# Side-chain replacements in a minibinder against an anti-anti-sigma factor

The target is an anti-anti-sigma factor from Gammaproteobacteria.

Target sequence: MIELHRNGQRLAIAGELTIYHAAEVHAALVPLYAETELDIDLSGVSEFDTSGVQVLLLAKREMAQAGHALRLSGHSQAVLDVFALLELGGLFGDPQLLPAGGAPA

Starting binder sequence: SELSEEFKELLLRLFFKNVRRLRRAAKRVEEAEGEEAEAAFEAFERLYKKIRAIANPLKRYDDEEVKEAMKEVEKIYERVARAIKSQ

Backbone model:
């Protein structure tokens, strides 16, 4: 299951951003590339894989090519694990901060 | 589904970069003794697991260099694991 909730220039993604939903999320993002700024909130992402990475990477590049700003925020643990595995922190350039209640286990 | 050639190339570079790291980590395990060897093995195992995880999405491309490198990686893992158990 995947849910997308837009509020202005912020898009919250909740659920499984994986091979099973990547095409749906990609299709939803394409019209948003017209926004001069977009913040994608990843805090609700419960599962994440390389298909999810591809969706976010494409969005980042398309926005940059348009001269627009795309920010990723709220990276859930599922997203953080994949970003660490693939050494993506520098590539995307966004801070990978947890909410205030996200103390280490 | 398939993404741009750029993402495939990123995965390939990351894969081979970590294979090179694995080779160096394997030497550190084999040259170390006692607790140092065990600590080096933990780092080696993390690299091994990372390499396998990167190799998974690359399987669809049936890349011969990746397949040959994975055969080497598996041989290295077996050799290093056997060496640590012999200590």
């Amino acid at each position: 299951m995947i849910e997308l909730h837009r509020n202005g220039q912020r898009l919250a993604i909740a659920g499984e951003l994986t091979i099973y939903h990547a095409a749906e999320v990609h299709a939803a993002l394409v019209p948003l590339y017209a926004e001069t700024e977009l913040d994608i909130d990843l805090s609700g992402v419960s599962e994440f894989d390389t298909s999810g990475v591809q969706v976010l990477l494409l969005a980042k590049r398309e926005m940059a090519q348009a001269g627009h700003a795309l920010r990723l925020s709220g990276h859930s643990q599922a997203v953080l694990d994949v970003f660490a595995l693939l050494e993506l922190g520098g590539l995307f350039g966004d801070p990978q901060l947890l909410p205030a209640g996200g103390a280490p286990a | 589904s398939e993404l741009s050639e750029e993402f495939k190339e990123l995965l390939l570079r990351l894969f081979f970069k970590n294979v090179r790291r694995l080779r160096r980590a394997a030497k550190r395990v084999e040259e170390a003794e006692g607790e140092e060897a065990e600590a080096a093995f933990e780092a080696f195992e993390r690299l091994y697991k990372k390499i396998r995880a990167i190799a998974n999405p690359l399987k669809r491309y049936d890349d011969e260099e990746v397949k040959e490198a994975m055969k080497e990686v598996e041989k290295i893992y077996e050799r290093v694991a056997r060496a640590i158990k012999s200590q």

All structures and binding effects described here are computed predictions, not measurements.

(1) In the model, the combination of F7N, L11K and L14F in the binder's first helix appears to impair binding severely. Originally F7 rests against target T50, V53 and Q54, L11 grazes target L86, and L14 lies on target L86 and E87. The variant cannot be placed reliably on the target. Putting polar side chains at two hydrophobic positions is a plausible cause, but the three effects cannot be separated. The starting design remains the running best.

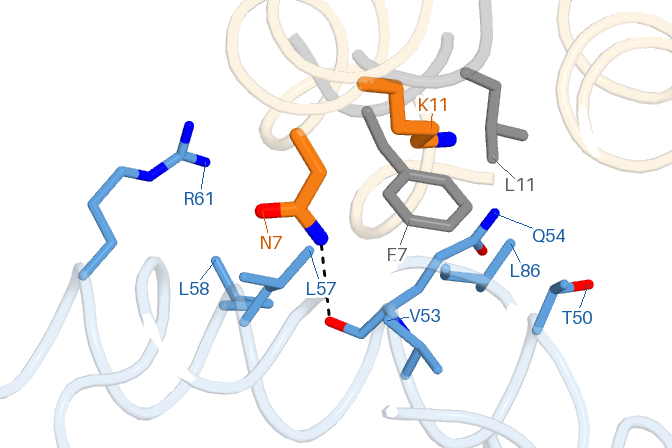
F7N and L11K near target T50, V53, Q54 and L86, with old side chains in gray, new ones in orange and target residues in blue. Dashes in these pictures mark polar contacts in a single prediction; the text counts only contacts that most of the models share.

(2) L10Y is tried in the first helix, and predicted binding rises sharply. The leucine contacts only target L91. The tyrosine keeps that contact, reaches target L88 and hydrogen-bonds to the backbone of target L86 and E87. A ring ending in a hydroxyl seems well suited to a site where leucine side chains adjoin accessible backbone. This variant becomes the running best.

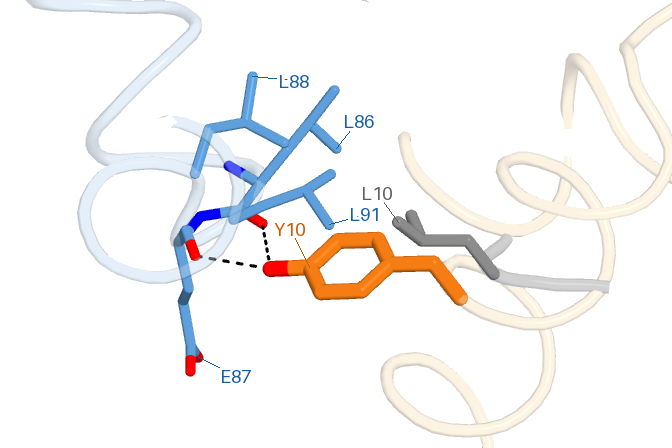
L10Y with target L86, E87, L88 and L91.

(3) With L3I and L14V in the first helix and E65D in the third, predicted binding comes out about equal to the running best. Binder L3 sits against target Q54, which I3 only brushes. V14 keeps the contact with target E87 but gives up L86, and position 65 has no consistent partner in either form. Binder Y10 gains a packing contact with target E87 and loses its hydrogen bond to L86. The replacements are not kept.

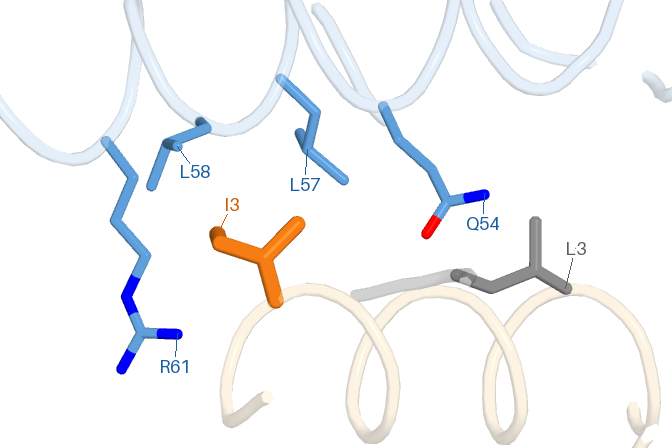
L3I with target Q54, L57, L58 and R61, the old binder overlaid on the new pose.

(4) Combining L3I and L14V with P57L, in the second helix, appears to improve binding in the model. I3 now leaves target Q54 for L57, L58 and R61, while V14 again contacts only target E87. The binder's new L57 retains the proline's contact with target T50 and extends to L86, and binder I54 settles against target L85. Comparison with variant 3 points to P57L, whose longer side chain can cover more hydrophobic surface, though it is never tested alone. All three replacements enter the running best.

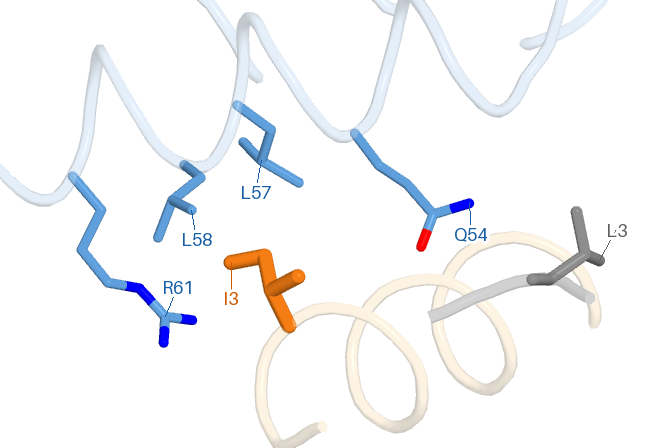
L3I beside target Q54, L57, L58 and R61, the old binder overlaid on the new pose.

(5) Y10N is tried, and binding drops, per the model. Asparagine still hydrogen-bonds to the backbone of target L86 and touches L91, but the bond to E87 and the contact with L88 disappear. New contacts from binder E6 to target L91 and from binder F7 to target L86 do not compensate. A polar group alone seems insufficient without the reach and surface of the ring, so Y10 stays.

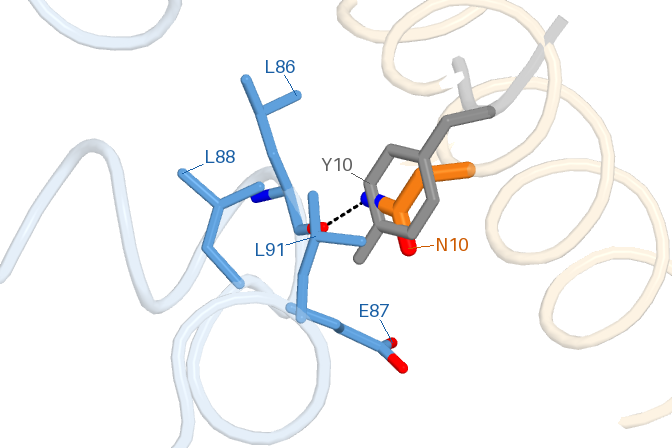
Y10N with target L86, E87, L88 and L91.

(6) With V14I and N18Y in the first helix, predicted binding comes out weaker than for the running best. Both positions preserve their interactions with target E87, packing at 14 and a hydrogen bond at 18. However, binder R21 and K50 lose their salt bridges to E87, and K50 no longer lies against it. Binder I54 gains target L86, and binder R60 gains a hydrogen bond to target S51. The bulkier side chains may crowd the charged partners away from the glutamate. Neither is kept.

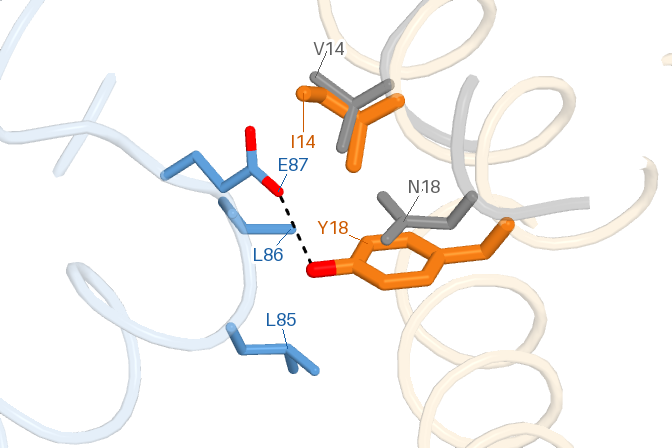
V14I and N18Y with target L85, L86 and E87.

(7) S4Q in the first helix, together with A53L and I54T in the second, appears to impair modelled binding greatly. Binder S4 hydrogen-bonds to target Q54, whereas the glutamine only skims it. Binder L53 contacts target L85 as the alanine does, finding no new partner for its added bulk. T54 exchanges the isoleucine's close fit on L85 for glancing contact with target L85 and L86. Poorer hydrophobic cover of L85 may contribute, although no replacement is isolated. The variant is dropped.

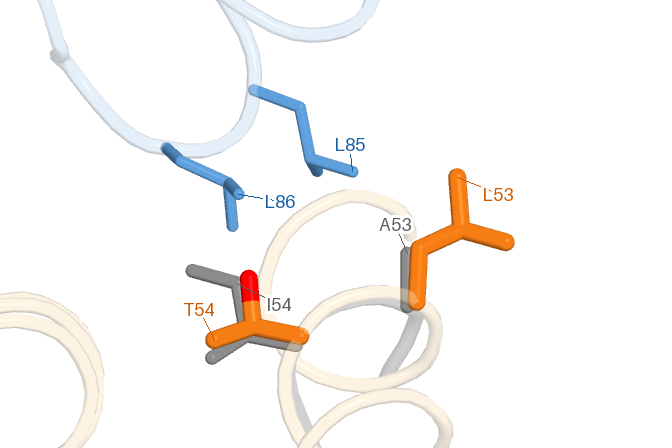
I54T and A53L with target L85 and L86.

(8) R21Q in the first helix is tried with K50L in the second, and predicted binding falls steeply. In the running best, binder R21 and K50 both form salt bridges with target E87, and K50 also lies along target L85 and E87. The variant yields no dependable binding arrangement. Removing both positive charges probably leaves the glutamate poorly complemented, and the original residues are retained.

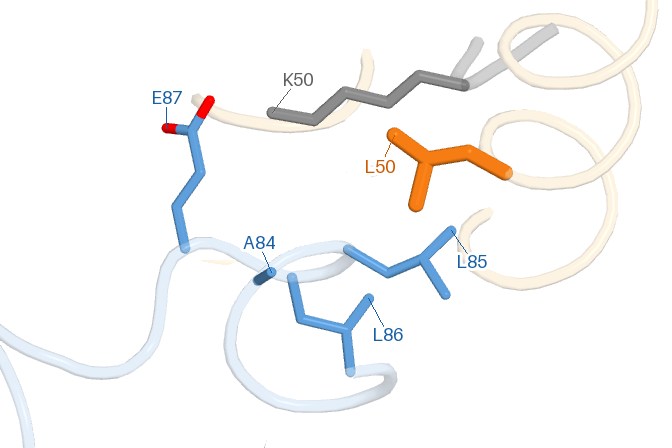
K50L with target A84, L85, L86 and E87.

(9) With F7S and R21F, predicted binding comes out much weaker than for the running best. The binder adopts a different pose, in which S7 has only a faint contact with target L91 in place of the ring's contacts with T50, V53 and Q54. F21 cannot form the salt bridge to target E87 and finds no lasting partner. Losing a hydrophobic anchor and a charged one together may explain the rearrangement. The running best is unchanged.

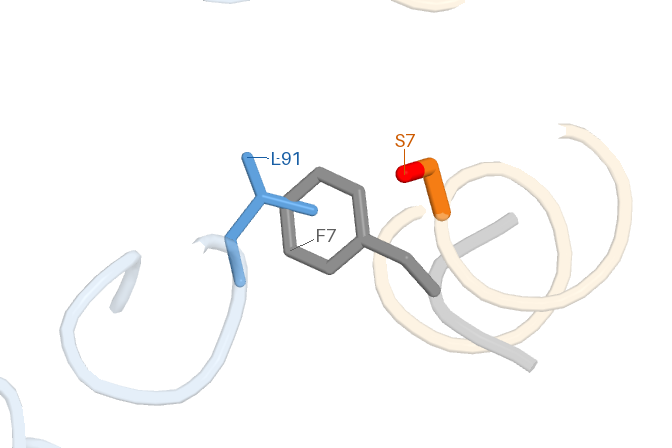
F7S with target L91, the old binder overlaid on the new pose.

(10) In the model, I3H with F7Y appears to impair binding markedly. Binder H3 keeps target L58 and R61 but loses L57. Binder Y7 hydrogen-bonds to target T50 and rests on V53, Q54 and L57. The pose shifts, breaking the hydrogen bonds from binder S4 to target Q54 and from binder Y10 to target L86, and separating binder I54 from target L85. The added polar groups may fit this largely hydrophobic patch only at the expense of contacts elsewhere. Neither is adopted.

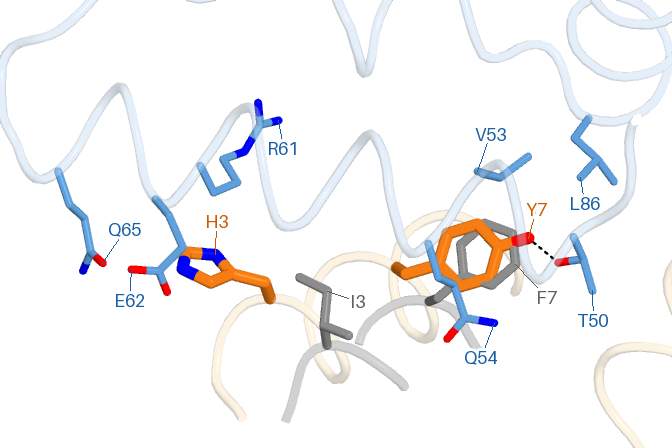
F7Y and I3H with target T50, V53, Q54, R61 and L86.

(11) E6D and R21I, both in the first helix, are tried, and binding drops, per the model. The shorter D6 still forms the salt bridge with target R61. I21 loses the arginine's salt bridge to target E87 and makes no stable contact instead. That loss is the more visible explanation, though a cost from the aspartate cannot be excluded. Binder E6 and R21 stay.

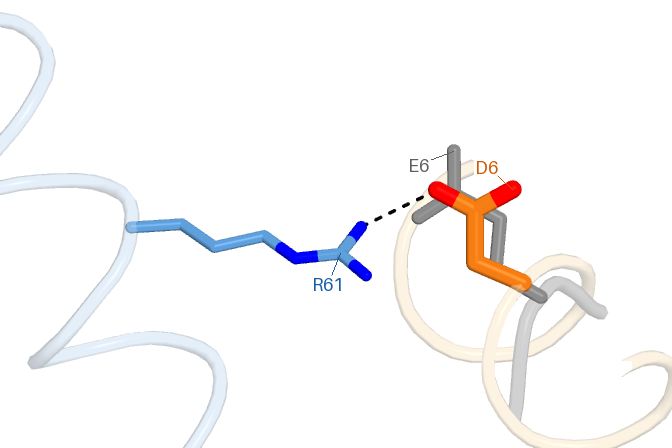
E6D with target R61.

(12) With E2S in the N-terminal loop and Y48F in the second helix, predicted binding comes out stronger than for the running best. Position 2 only grazes target R61 before and after, and position 48 has no regular contact with the target. Nearby, the backbone of binder S1 gains a hydrogen bond to R61, while binder S4 loses its bond to target Q54. This exchange does not clearly explain the gain. Both replacements are carried forward.

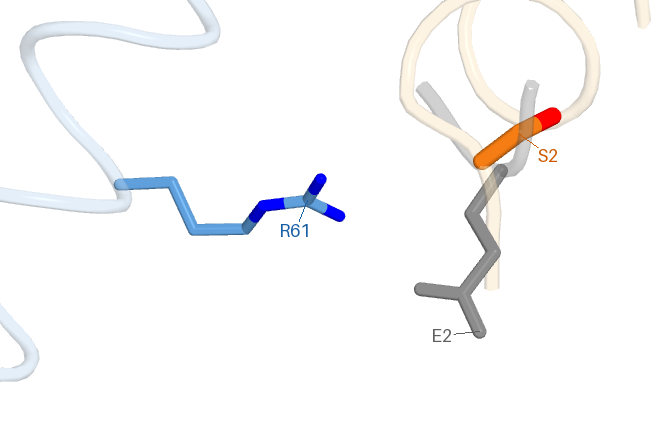
E2S with target R61.

(13) F7Y combined with K50Y appears to impair modelled binding severely. In the running best, binder F7 covers target T50, V53, Q54 and L57, and binder K50 contacts target L85 and pairs with E87. With both tyrosines, the model finds no reliable pose. An extra hydroxyl in a snug site and the loss of a positive charge are both plausible causes. The variant is set aside.

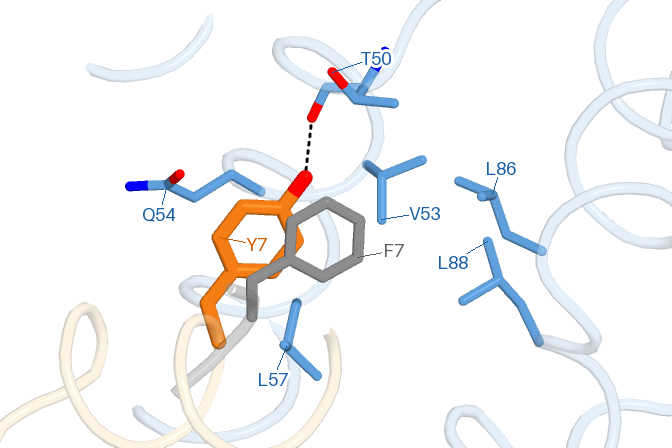
F7Y with target T50, V53, Q54, L57, L86 and L88.

(14) S2Y in the N-terminal loop is tried with I3Q and K17N in the first helix, and predicted binding falls sharply. Y2 trades the serine's slight contact with target R61 for a patch formed by target A22, A23, H26, Q54 and V55. Q3 touches Q54 instead of target L57, L58 and R61, and binder S1 loses its backbone bond to R61. N17 lacks the lysine's salt bridge to target E87. The new aromatic contacts apparently cannot offset these losses, and none of the replacements is kept.

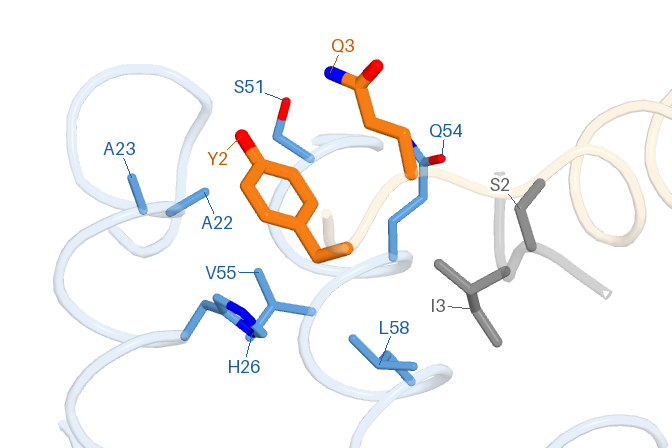
S2Y and I3Q with target A22, A23, H26, Q54, V55 and L58, the old binder overlaid on the new pose.

(15) With A69G in the third helix, predicted binding comes out weaker than for the running best. Neither residue engages the target consistently, and binder S4 even regains its hydrogen bond to target Q54, so the contacts do not account for the decline. Glycine favors helices less than alanine does and may loosen the binder's fold. A69 stays.

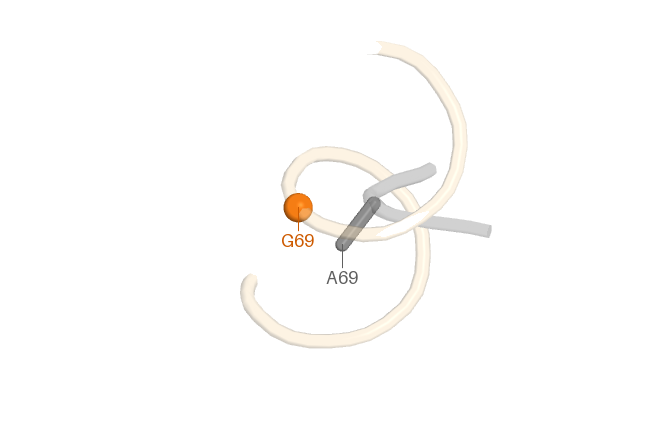
A69G, with no target residue close enough to be drawn.

(16) In the model, I3A alone appears to impair binding greatly. The isoleucine lies against target L57, L58 and R61, whereas alanine only just reaches R61. The backbone hydrogen bond from binder S1 to R61 is also lost. A sizeable hydrophobic side chain thus seems necessary to cover the target leucines and hold the binder's N-terminus in place. I3 is retained.

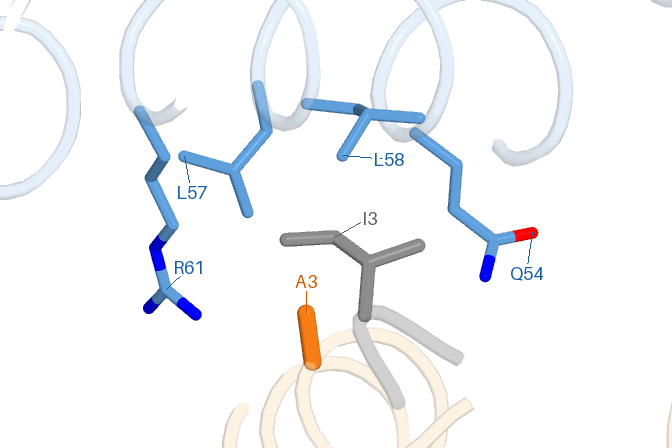
I3A with target Q54, L57, L58 and R61.

(17) E6P and R21K are tried, and binding drops, per the model. P6 forfeits the salt bridge to target R61, and K21, although still positive, does not sustain the one to target E87. Binder F7 gains target L91, and binder V14 and I54 gain target L86. Meanwhile binder Y10, K50 and L57 lose packing against target L88, E87 and T50, respectively. The missing salt bridges probably contribute, and proline may also distort the helix. Neither replacement is kept.

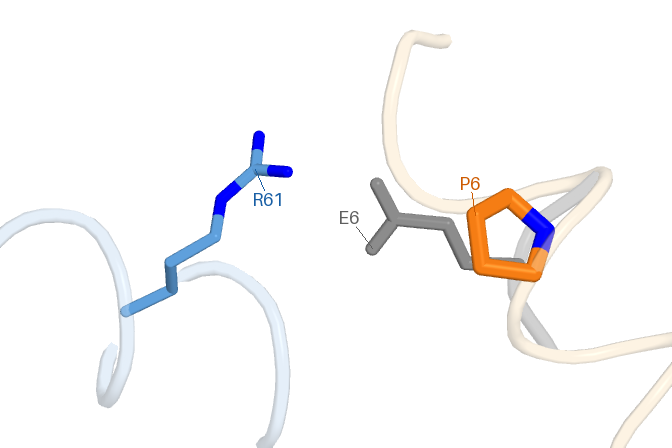
E6P with target R61.

The best design overall is variant 12, which carries E2S, L3I, L10Y, L14V, Y48F and P57L. It is predicted to bind much more strongly than the starting design, and its interface is modelled with confidence.

Final binder sequence: SSISEEFKEYLLRVFFKNVRRLRRAAKRVEEAEGEEAEAAFEAFERLFKKIRAIANLLKRYDDEEVKEAMKEVEKIYERVARAIKSQ

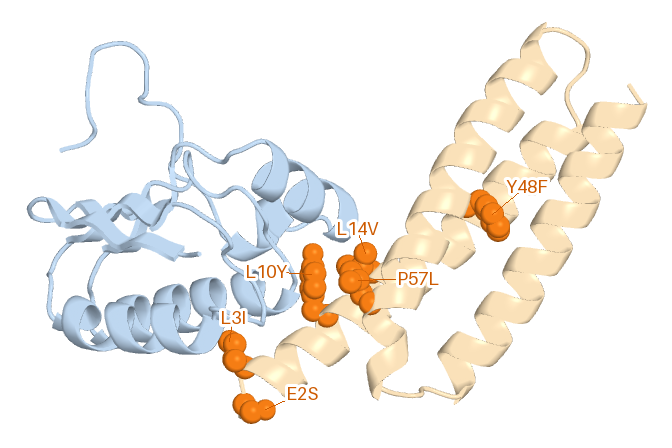
The final complex, with the target in pale blue, the binder in pale orange and side chains that differ from the start as orange spheres.

The predictions favor a binder that covers the target's hydrophobic helical surface and supplies complementary charges beside it. The clearest preferences, each supported by replacements made alone, are for a substantial aliphatic side chain such as isoleucine at binder position 3, against target L57, L58 and R61, and for tyrosine at position 10, which joins packing against target L88 and L91 with hydrogen bonds to the backbone of L86 and E87.

Evidence from combined replacements favors phenylalanine at binder position 7, over target T50, V53, Q54 and L57. It also supports nonpolar cover of target L85 by binder A53 and I54, and of target L86 by binder L11 and L57. Target E87, in a loop, is best served by binder K17, R21 and K50, with the compact V14 and hydrogen-bonding N18 alongside. Target R61 pairs with an acidic residue at binder position 6.

The predictions argue against shrinking positions 3 or 10, adding polar groups at 3 or 7, enlarging 14 and 18 together, removing the positive charges around target E87, and placing glycine at position 69 in the binder's third helix.